Researcher: The surface our binder covers on heat shock protein HslJ, from Gammaproteobacteria, joins an oily, methionine-rich loop to a strand edge and a helix carrying several acidic residues. Nothing here has been tested at the bench: structures and binding outcomes alike are computed.

Target sequence: MKKMAIAMLVAPAILAGCATNTSGNGDAMEVSQANMQHHNWVLESVDGQPLNLPEGFAAPNLEIGESFTANGHGGCNRYFGQAELKGDKFRIDKMASTMMACPEPAMKLETVMTDVLSDWSNITLTNQKLVLENGEHVLTFQLRDWVN
Starting binder sequence: PPEYIFNYEETFDEFVSLGMNEEEVKEEVEKMLDELFEENPEYYPNPRQRELLKEKVKRKVKKYFRRRQ

Here is the predicted structure of the unmutated complex.
């Protein structure tokens, strides 16, 4: 009696490396209009350093509104325009601002902030922070939505 | 203080439509700011602040022309 070959497939139910626990719990967020609009971010650092502002002077902010509009206080002056995303890059187009004079530290901070905002920068987003990086500067913002 | 609003790209588009190059646009925006300062000296008393405002606007001019290359 000669053999018949019986091929029974044993399907492994478990992939190797199934230790998919823990550290990637979703602090990162997709960079999208939906995740950014209706939020306010307050600048907390430039190039990893605390802001150089007089005591009691308000930190700059970035508010993204409906239809992806952008506005905020840049250190001295208010600015506004149209936010844009292109892949992982962000800018404010059609920017306008007021032209007030302030103490030099505030005016220097404003120049850096609006310089980064007004042209394409790399953007990363988490549920707590927004980071912009343009090759010269890194701006780190903390999420701080308005309270009614 | 005066609540002057400067629309960067709209203003630069207008000057370019009149045939100005980058250096001419920089000169023209400096003239606009000097007129603002002269009309409102009490709000722009510090020469250093005037120079910082000019620098800010001229950086925007430079970026405007870089985008068009």
């Amino acid at each position: 009696m000669k053999k018949m070959a019986i091929a029974m497939l044993v399907a492994p139910a478990i992939l190797a490396g199934c230790a998919t626990n823990t550290s990637g719990n979703g602090d990162a967020m997709e960079v999208s209009q939906a995740n950014m609009q209706h939020h306010n971010w307050v600048l907390e650092s430039v190039d990893g350093q605390p802001l150089n502002l007089p005591e009691g002077f308000a930190a700059p902010n970035l508010e993204i509104g409906e239809s992806f509009t952008a506005n905020g206080h840049g250190g001295c002056n208010r600015y506004f325009g149209q936010a844009e995303l292109k892949g992982d890059k962000f800018r404010i187009d059609k920017m306008a601002s007021t032209m007030m004079a302030c103490p030099e530290p505030a005016m220097k901070l404003e120049t850096v902030m609006t310089d980064v905002l007004s042209d394409w920068s790399n953007i990363t987003l988490t549920n707590q922070k927004l980071v912009l990086e343009n090759g010269e500067h890194v701006l780190t913002f903390q999420l701080r939505d308005w309270v009614n | 203080p005066p609540e002057y609003i400067f629309n960067y790209e709209e203003t630069f588009d207008e000057f370019v439509s009149l045939g100005m190059n980058e250096e001419e646009v920089k000169e023209e925006v400096e003239k606009m700011l000097d007129e603002l300062f002269e009309e409102n000296p009490e709000y722009y008393p510090n020469p250093r602040q005037r120079e910082l405002l000019k620098e800010k606007v001229k950086r925007k001019v430079k970026k405007y022309f870089r985008r068009r290359q």

What holds the two together at the start?

Modeller: In the model, the binder's Tyr4 and Phe6 pack on target Met99, and its strand 1 pairs with the target strand around Ser97. The binder's helix 3 covers the target helix: Leu52 packs on Glu104 and Met107, while Arg48, Lys56 and Arg59 form salt bridges with Glu104, Glu110 and Asp115.

Researcher: Take the mutation Phe6Met. Phe6, in strand 1 of the binder, shares a backbone hydrogen bond with target Ser97 and packs on target Met99. Verdict?

Modeller: Beneficial, by prediction, and plainly so; Met6 enters the best design so far. Both contacts remain, though the binder's Arg67 loses its salt bridge with target Asp119. Perhaps a flexible side chain suits Met99 better than a rigid ring.

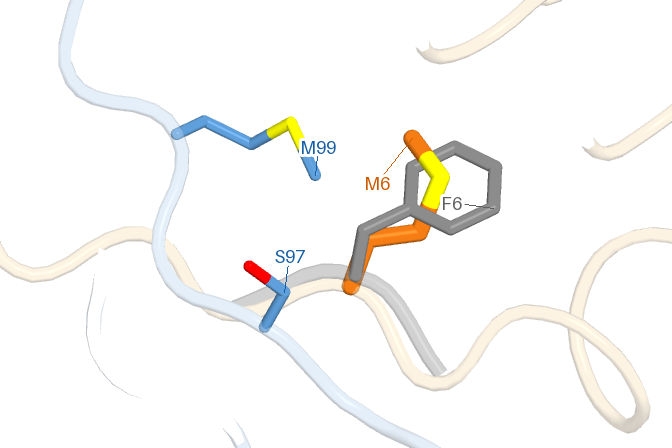
Phe6Met in close-up, with the old side chain in gray, the new one in orange, and target Ser97 and Met99 in blue. These views use one predicted model apiece and draw its polar contacts as dashes; some don't hold up in repeat predictions, and the text doesn't count them.

Researcher: Now Met6Leu, at the same place. Met6 keeps the backbone bond to target Ser97 and the packing on target Met99. Statement: this mutation would impair recognition of the target. True?

Modeller: True, recognition would be impaired, and the predicted loss is large. Met6 stays. Yet Leu6 makes the same contacts, and the binder's Leu53 even adds packing on target Met100. The contacts don't explain this result.

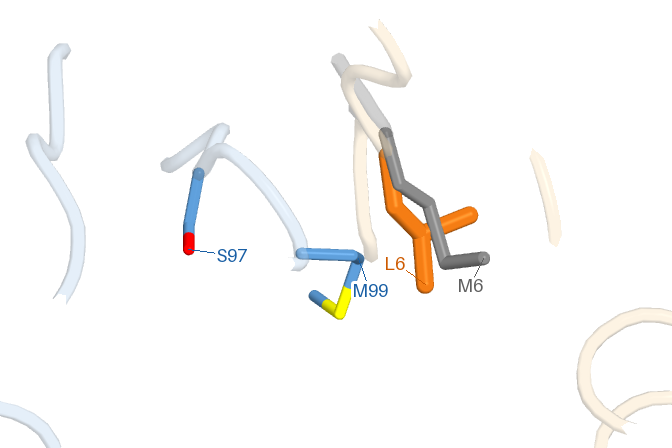
Met6Leu beside target Ser97 and Met99.

Researcher: Tyr4Phe next. Tyr4 lies in a binder loop, with a backbone hydrogen bond to target Met99 and its ring packed on that same residue. Characterise the effect on binding to the target.

Modeller: Neutral: predicted binding is essentially unaltered, so the best design so far keeps Tyr4. Phe4 retains both contacts. The lost hydroxyl probably matters little, since the ring does the packing.

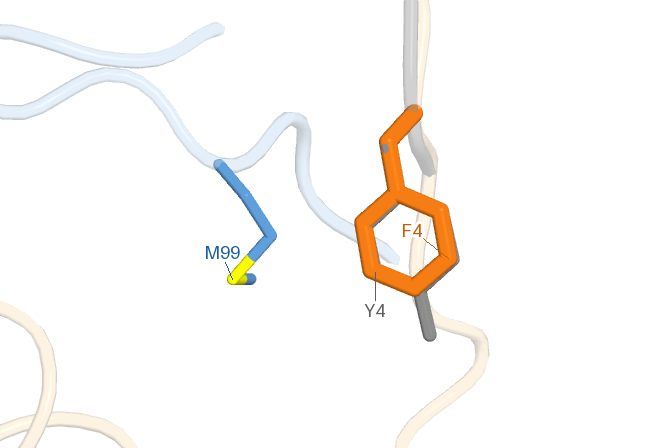
Tyr4Phe against target Met99.

Researcher: Then Glu9Pro. Glu9 is in helix 1 of the binder, near target Asp93, a like charge. Verdict?

Modeller: Detrimental, with a large predicted drop; Glu9 remains. The model no longer places the binder reliably, so there are no new contacts to read. Proline restricts the backbone and may disturb helix 1, which would outweigh any relief from the like charges.

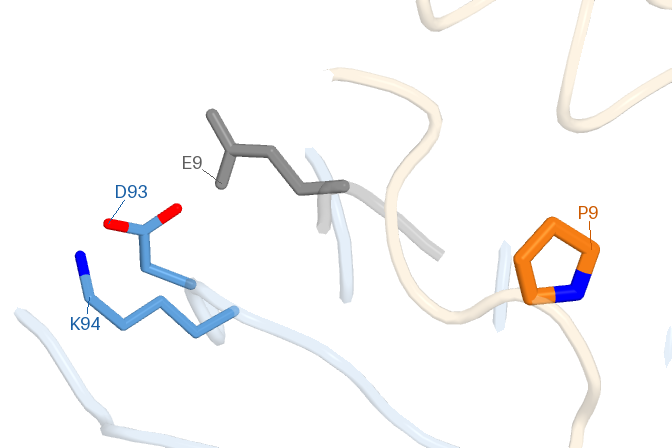
Glu9Pro laid onto the earlier design's pose, with target Asp93 and Lys94.

Researcher: Tyr8Arg, also in helix 1. Tyr8 has a backbone hydrogen bond to target Met95 and packs on target Met95, Ala96, Ser97 and Met99. Would this mutation impair recognition of the target?

Modeller: Yes, recognition is predicted to be impaired severely, and Tyr8 stays. Again the model gives no trustworthy placement. A likely reason is that a charged side chain replaces an aromatic one on a largely nonpolar patch.

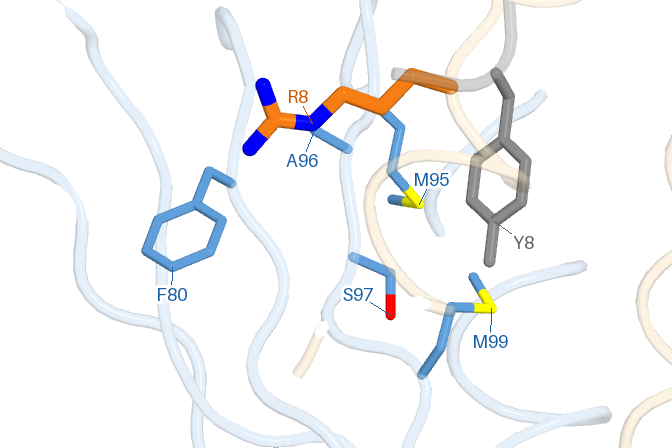
Tyr8Arg laid onto the earlier design's pose, with target Phe80, Met95, Ala96, Ser97 and Met99.

Researcher: Asn7Ala, in strand 1 of the binder. Asn7 packs on target Ala96. What is the effect on binding to the target?

Modeller: Neutral: the computed binding hardly moves, and Asn7 is kept. Ala7 only grazes target Met95 and Ala96, while the binder's Ile5 now packs on target Phe80. That new packing may offset what the smaller side chain gives up.

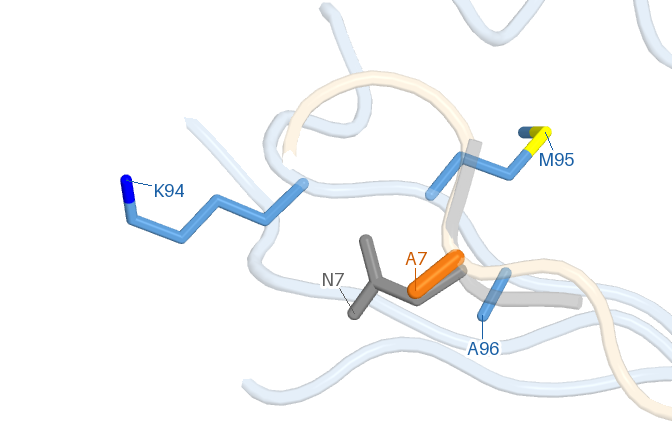
Asn7Ala near target Lys94, Met95 and Ala96.

Researcher: Back to the loop with Tyr4Met. Tyr4 still has its backbone bond to target Met99 and its packing there. Verdict?

Modeller: Neutral, according to the predictions; Tyr4 stays in the best design so far. Met4 preserves both contacts, and the binder's Arg67 regains a salt bridge with target Asp119. It seems that a sizeable hydrophobic side chain is enough here, aromatic or not.

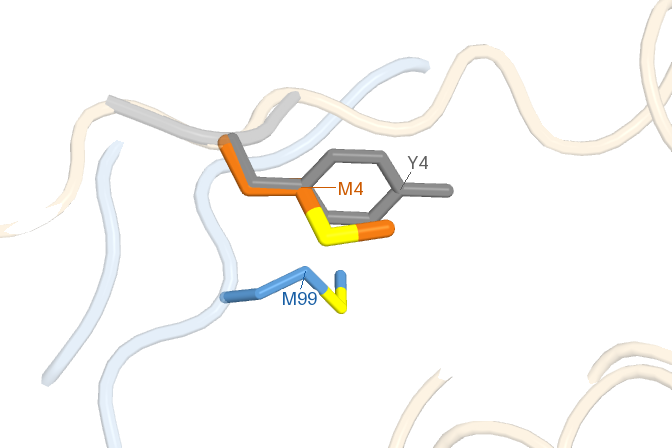
Tyr4Met against target Met99.

Researcher: Tyr44Lys, in another binder loop. The side chain of Tyr44 hydrogen-bonds to the backbone of target Met99, and it packs on target Met100 and Ala101. Statement: this would impair recognition of the target. True?

Modeller: True, recognition would be impaired; the predicted loss is plain, and Tyr44 stays. Lys44 holds no lasting contact with the target. Elsewhere, Lys63 and Arg67 of the binder gain polar contacts with target Asp115 and Asp119, while Lys60 loses its hydrogen bond to target Thr114. Losing the aromatic packing probably costs more than those gains return.

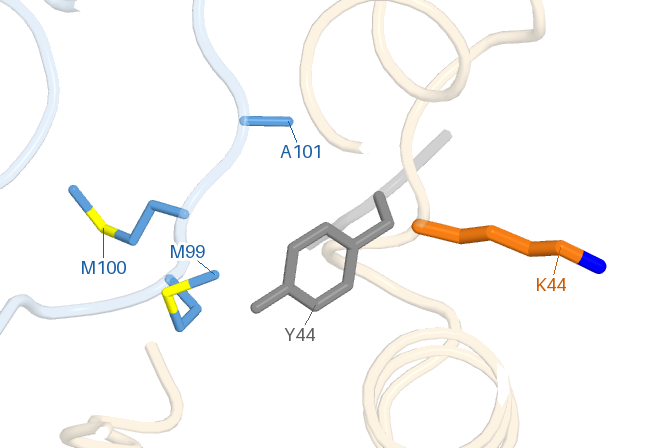
Tyr44Lys beside target Met99, Met100 and Ala101.

Researcher: Arg67Glu reverses a charge near the end of helix 3. In the best design so far, Arg67 pairs with target Asp93 but sits close to target Arg91, a like charge. Characterise the effect on binding.

Modeller: Neutral: binding is predicted to stay about level, and Arg67 is kept. Glu67 pairs with target Arg91 instead, but now has target Asp119 as a like-charged neighbour. The binder's Arg66 takes up a salt bridge with Asp119, and Lys63 shifts from target Asp115 to Ser118. With charges of both signs nearby, the swap may roughly cancel out.

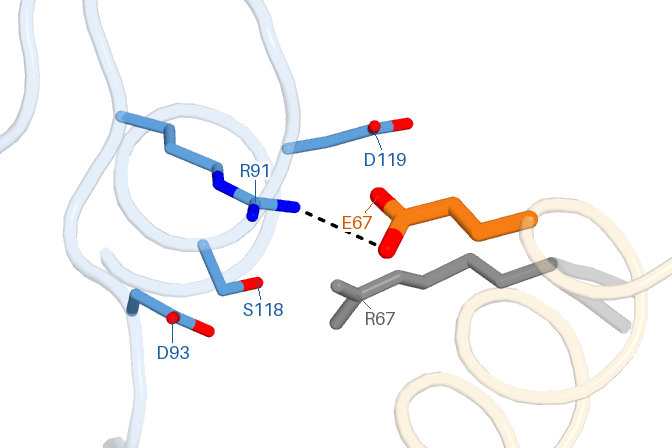
Arg67Glu among target Arg91, Asp93, Ser118 and Asp119.

Researcher: Tyr8Glu puts a negative charge where arginine was tried. Tyr8 still bonds through its backbone to target Met95 and packs on target Met95, Ala96, Ser97 and Met99. Verdict?

Modeller: Detrimental, by a large predicted margin, so Tyr8 remains. The model cannot settle on a dependable pose. Since both charge signs fail here, the likelier problem is losing the aromatic side chain to a charged one, not the sign.

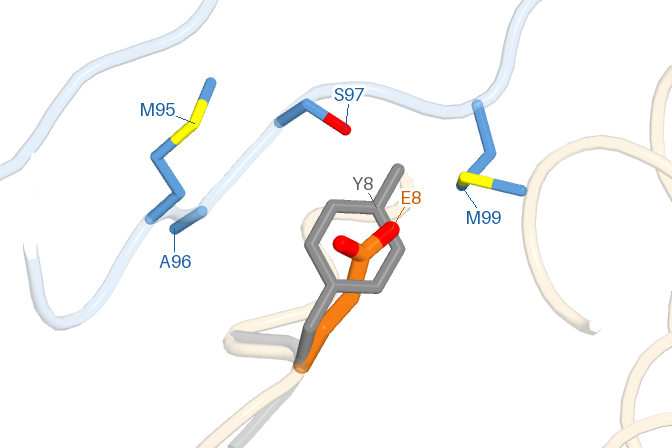
Tyr8Glu with target Met95, Ala96, Ser97 and Met99.

Researcher: Leu52Lys, in helix 3 of the binder. Leu52 packs on target Glu104 and Met107. Would this mutation impair recognition of the target?

Modeller: It would, and badly, the predictions say; Leu52 stays. No reliable placement comes back, so any contact with Glu104 is unknown. Lysine's opposite charge to Glu104 evidently doesn't rescue the design, perhaps because the charge is poorly suited to the spot beside Met107.

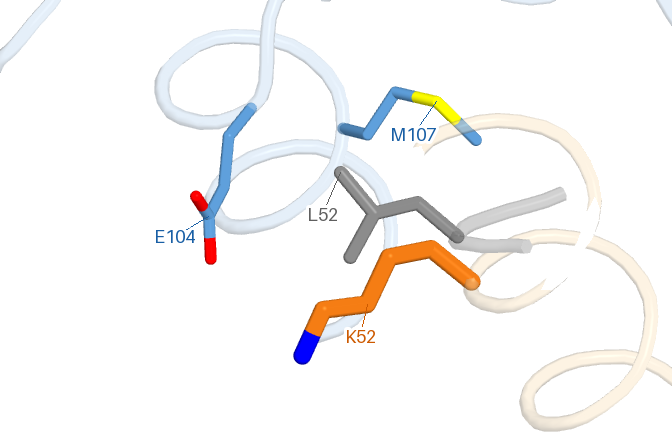
Leu52Lys with target Glu104 and Met107.

Researcher: Lys60Gln, further along helix 3. Lys60 hydrogen-bonds to target Thr114 and forms a salt bridge with target Asp115. How does this affect binding to the target?

Modeller: Favourable: binding is predicted to improve plainly, and Gln60 joins Met6 in the best design so far. Gln60 hydrogen-bonds to target Ser118 instead, and the binder's Lys56 gains a hydrogen bond to target Ser97. A neutral polar side chain may simply suit the threonine and serine here, though the contacts alone don't show why it outdoes a salt bridge.

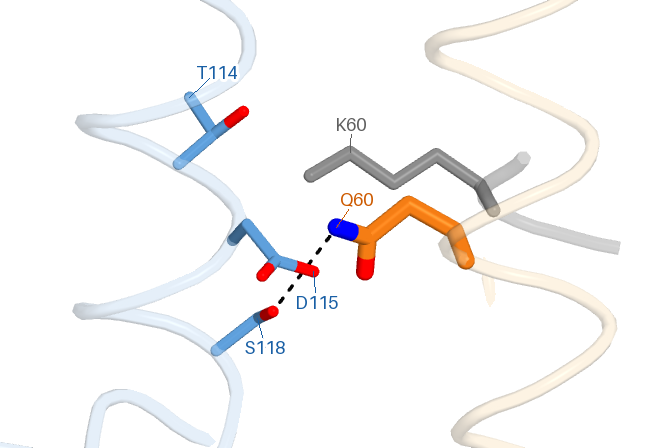
Lys60Gln near target Thr114, Asp115 and Ser118.

Researcher: Leu52His returns to the position where lysine was tried. Leu52 packs on target Glu104 and Met107. Verdict?

Modeller: Detrimental, and the predicted fall is large; Leu52 holds its place. His52 does touch the target, packing on Glu104, Met107 and Lys108 and hydrogen-bonding to Glu104. But the binder's Arg48 no longer packs on Glu104, nor Gln49 on Met107. Polarity at this position looks costly, even with contacts in place.

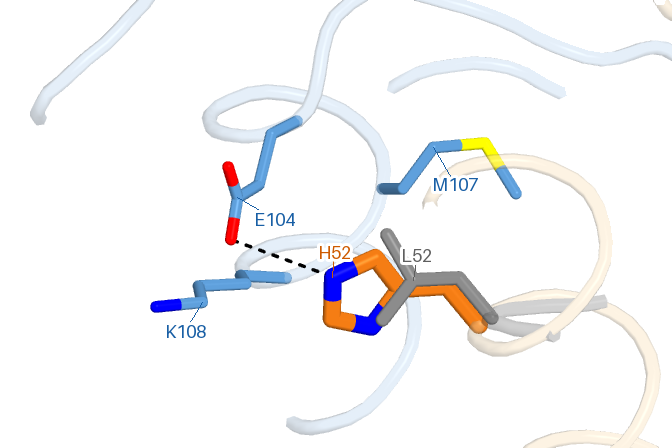
Leu52His beside target Glu104, Met107 and Lys108.

Researcher: Leu52Phe keeps that position hydrophobic but makes it larger. The old contacts are the same: target Glu104 and Met107. Statement: it would impair recognition of the target. True?

Modeller: Not true; recognition is expected to stay steady, and Leu52 is retained. Phe52 packs on Glu104, Met107 and also Lys108. Around it, the binder's Lys56 and Lys63 gain hydrogen bonds to target Thr98 and Ser118, while Arg48 and Gln49 lose some packing. The extra bulk seems to be tolerated because the side chain is still nonpolar.

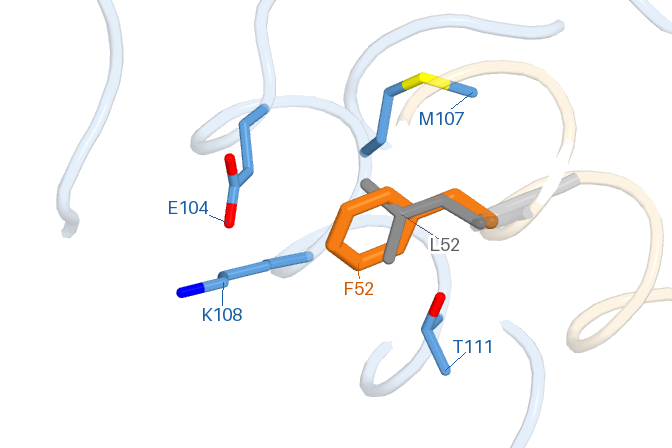
Leu52Phe with target Glu104, Met107, Lys108 and Thr111.

Researcher: Arg67Ile removes the charge altogether. Arg67 now has a salt bridge with target Asp119 and a side-chain hydrogen bond to the backbone of target Ser118, with target Arg91 nearby. Characterise the effect on binding.

Modeller: Neutral: predicted binding is practically unchanged, and Arg67 stays. Ile67 makes only slight contact with target Arg91 and Asp119. The salt bridge probably contributes little overall, perhaps because Arg91 repels the same side chain.

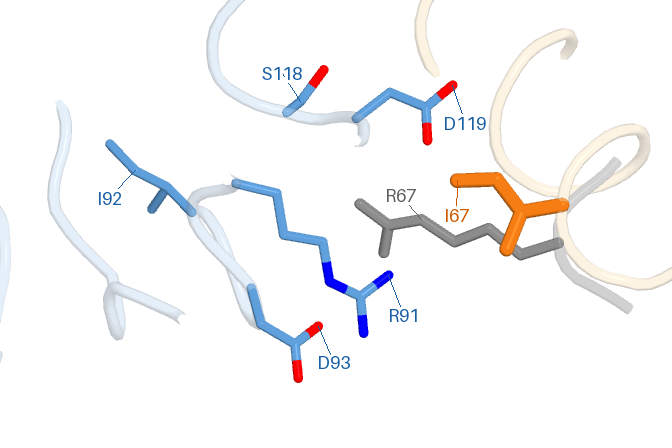
Arg67Ile near target Arg91, Ile92, Asp93, Ser118 and Asp119.

Researcher: Glu14Lys, in helix 1. Glu14 has no steady contact with the target. Verdict?

Modeller: Neutral, on the computed evidence; Glu14 is kept. Lys14 doesn't reach the target either. Some contacts of the binder's Arg48 and Gln49 shift, with Gln49 moving from target Ala101 and Cys102 to Pro103. A position away from the interface would be expected to matter little.

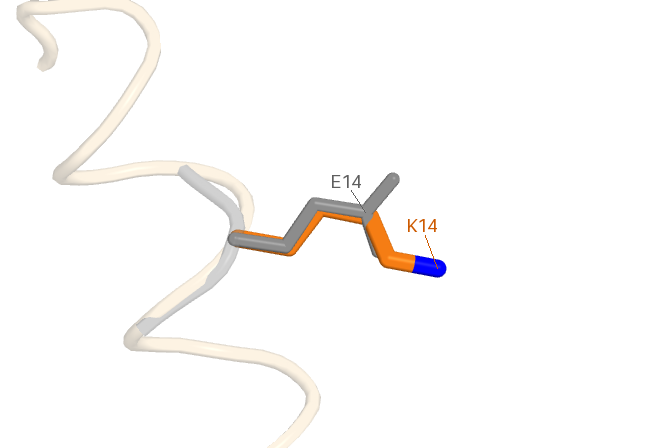
Glu14Lys, with no target residue close enough to be drawn.

Researcher: Lys56Phe, in helix 3. Lys56 has a salt bridge with target Glu110, packs on it, and hydrogen-bonds to target Ser97. Would losing that charge impair recognition of the target?

Modeller: Not true, on the predictions; recognition would improve plainly, and Phe56 joins Met6 and Gln60 in the best design so far. Phe56 packs on target Met107, Glu110, Thr111 and Thr114. The binder's Tyr8 gains a hydrogen bond to Ser97, though Arg48 loses its salt bridge with Glu104. Broad aromatic packing probably outweighs the lost charge pairs.

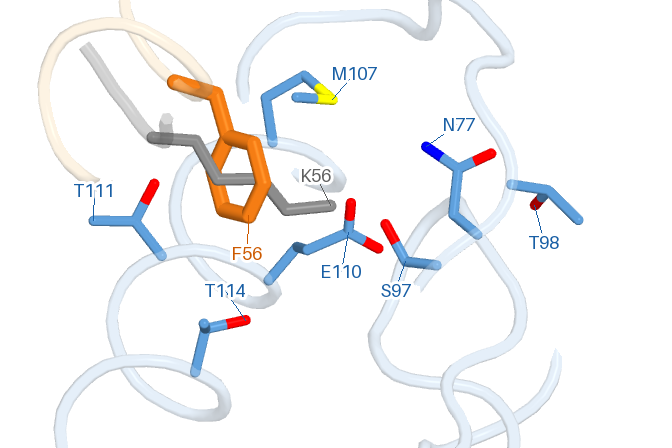
Lys56Phe among target Asn77, Ser97, Thr98, Met107, Glu110, Thr111 and Thr114.

Researcher: Gln49Ile, also in helix 3. Gln49 packs on target Ala101, Cys102 and Pro103. What does the mutation do to binding?

Modeller: Unfavourable: binding is predicted to suffer plainly, so Gln49 stays. Ile49 packs only on Ala101. Arg48 of the binder recovers its salt bridge with target Glu104, but Tyr44, Phe56 and Arg59 each lose some packing. The shorter side chain probably covers less of the loop.

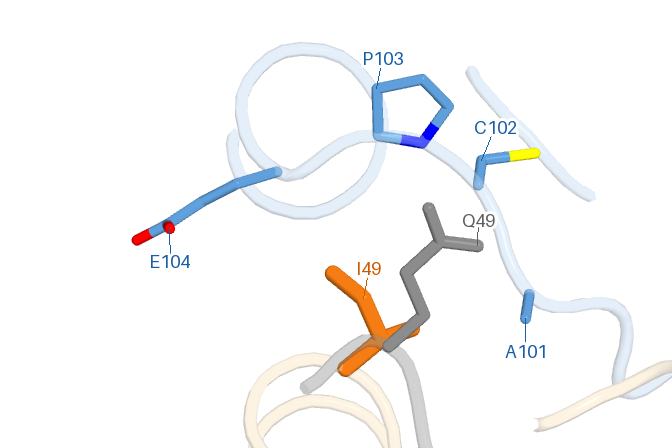
Gln49Ile beside target Ala101, Cys102, Pro103 and Glu104.

Researcher: Which design stands as the overall best?

Modeller: The one carrying Phe6Met, Lys60Gln and Lys56Phe, predicted to bind far better than the start.

Final binder sequence: PPEYIMNYEETFDEFVSLGMNEEEVKEEVEKMLDELFEENPEYYPNPRQRELLKEFVKRQVKKYFRRRQ

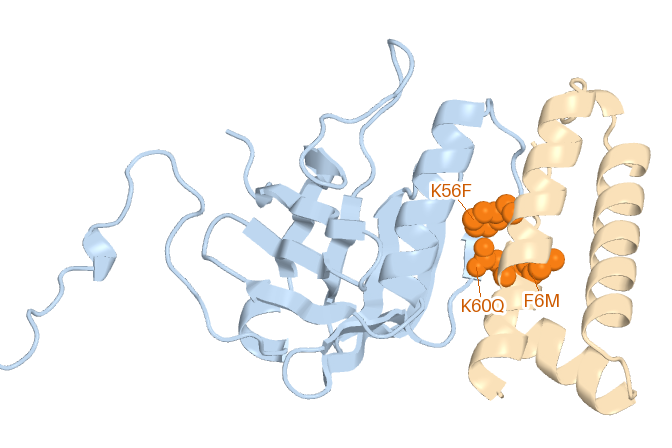
The whole final complex, with the target in pale blue, the binder in pale orange, and the side chains that differ from the start as orange spheres.

Researcher: So what does this target want from a binder?

Modeller: Around target Met95 to Met99, the predictions favor tyrosine at position 8 and disfavor either charge there. Position 4 accepts tyrosine, phenylalanine or methionine. Position 6 favors methionine over phenylalanine, with leucine far behind for reasons the contacts don't reveal. Proline at position 9 is best avoided.

By the target loop from Met99 to Pro103, they favor tyrosine over lysine at position 44 and glutamine over isoleucine at position 49.

Against the target helix, position 52 needs a nonpolar side chain: leucine or phenylalanine, not lysine or histidine. Position 56 favors phenylalanine over lysine, and position 60 glutamine over lysine, although those two gains were each seen on top of earlier mutations and might differ in another background. Position 67 tolerates arginine, glutamate or isoleucine, so its charge appears to be optional. The broader lesson is that an acidic surface doesn't always call for more basic residues: here the predictions favor well-placed packing, and warn against putting charge into the oily contacts.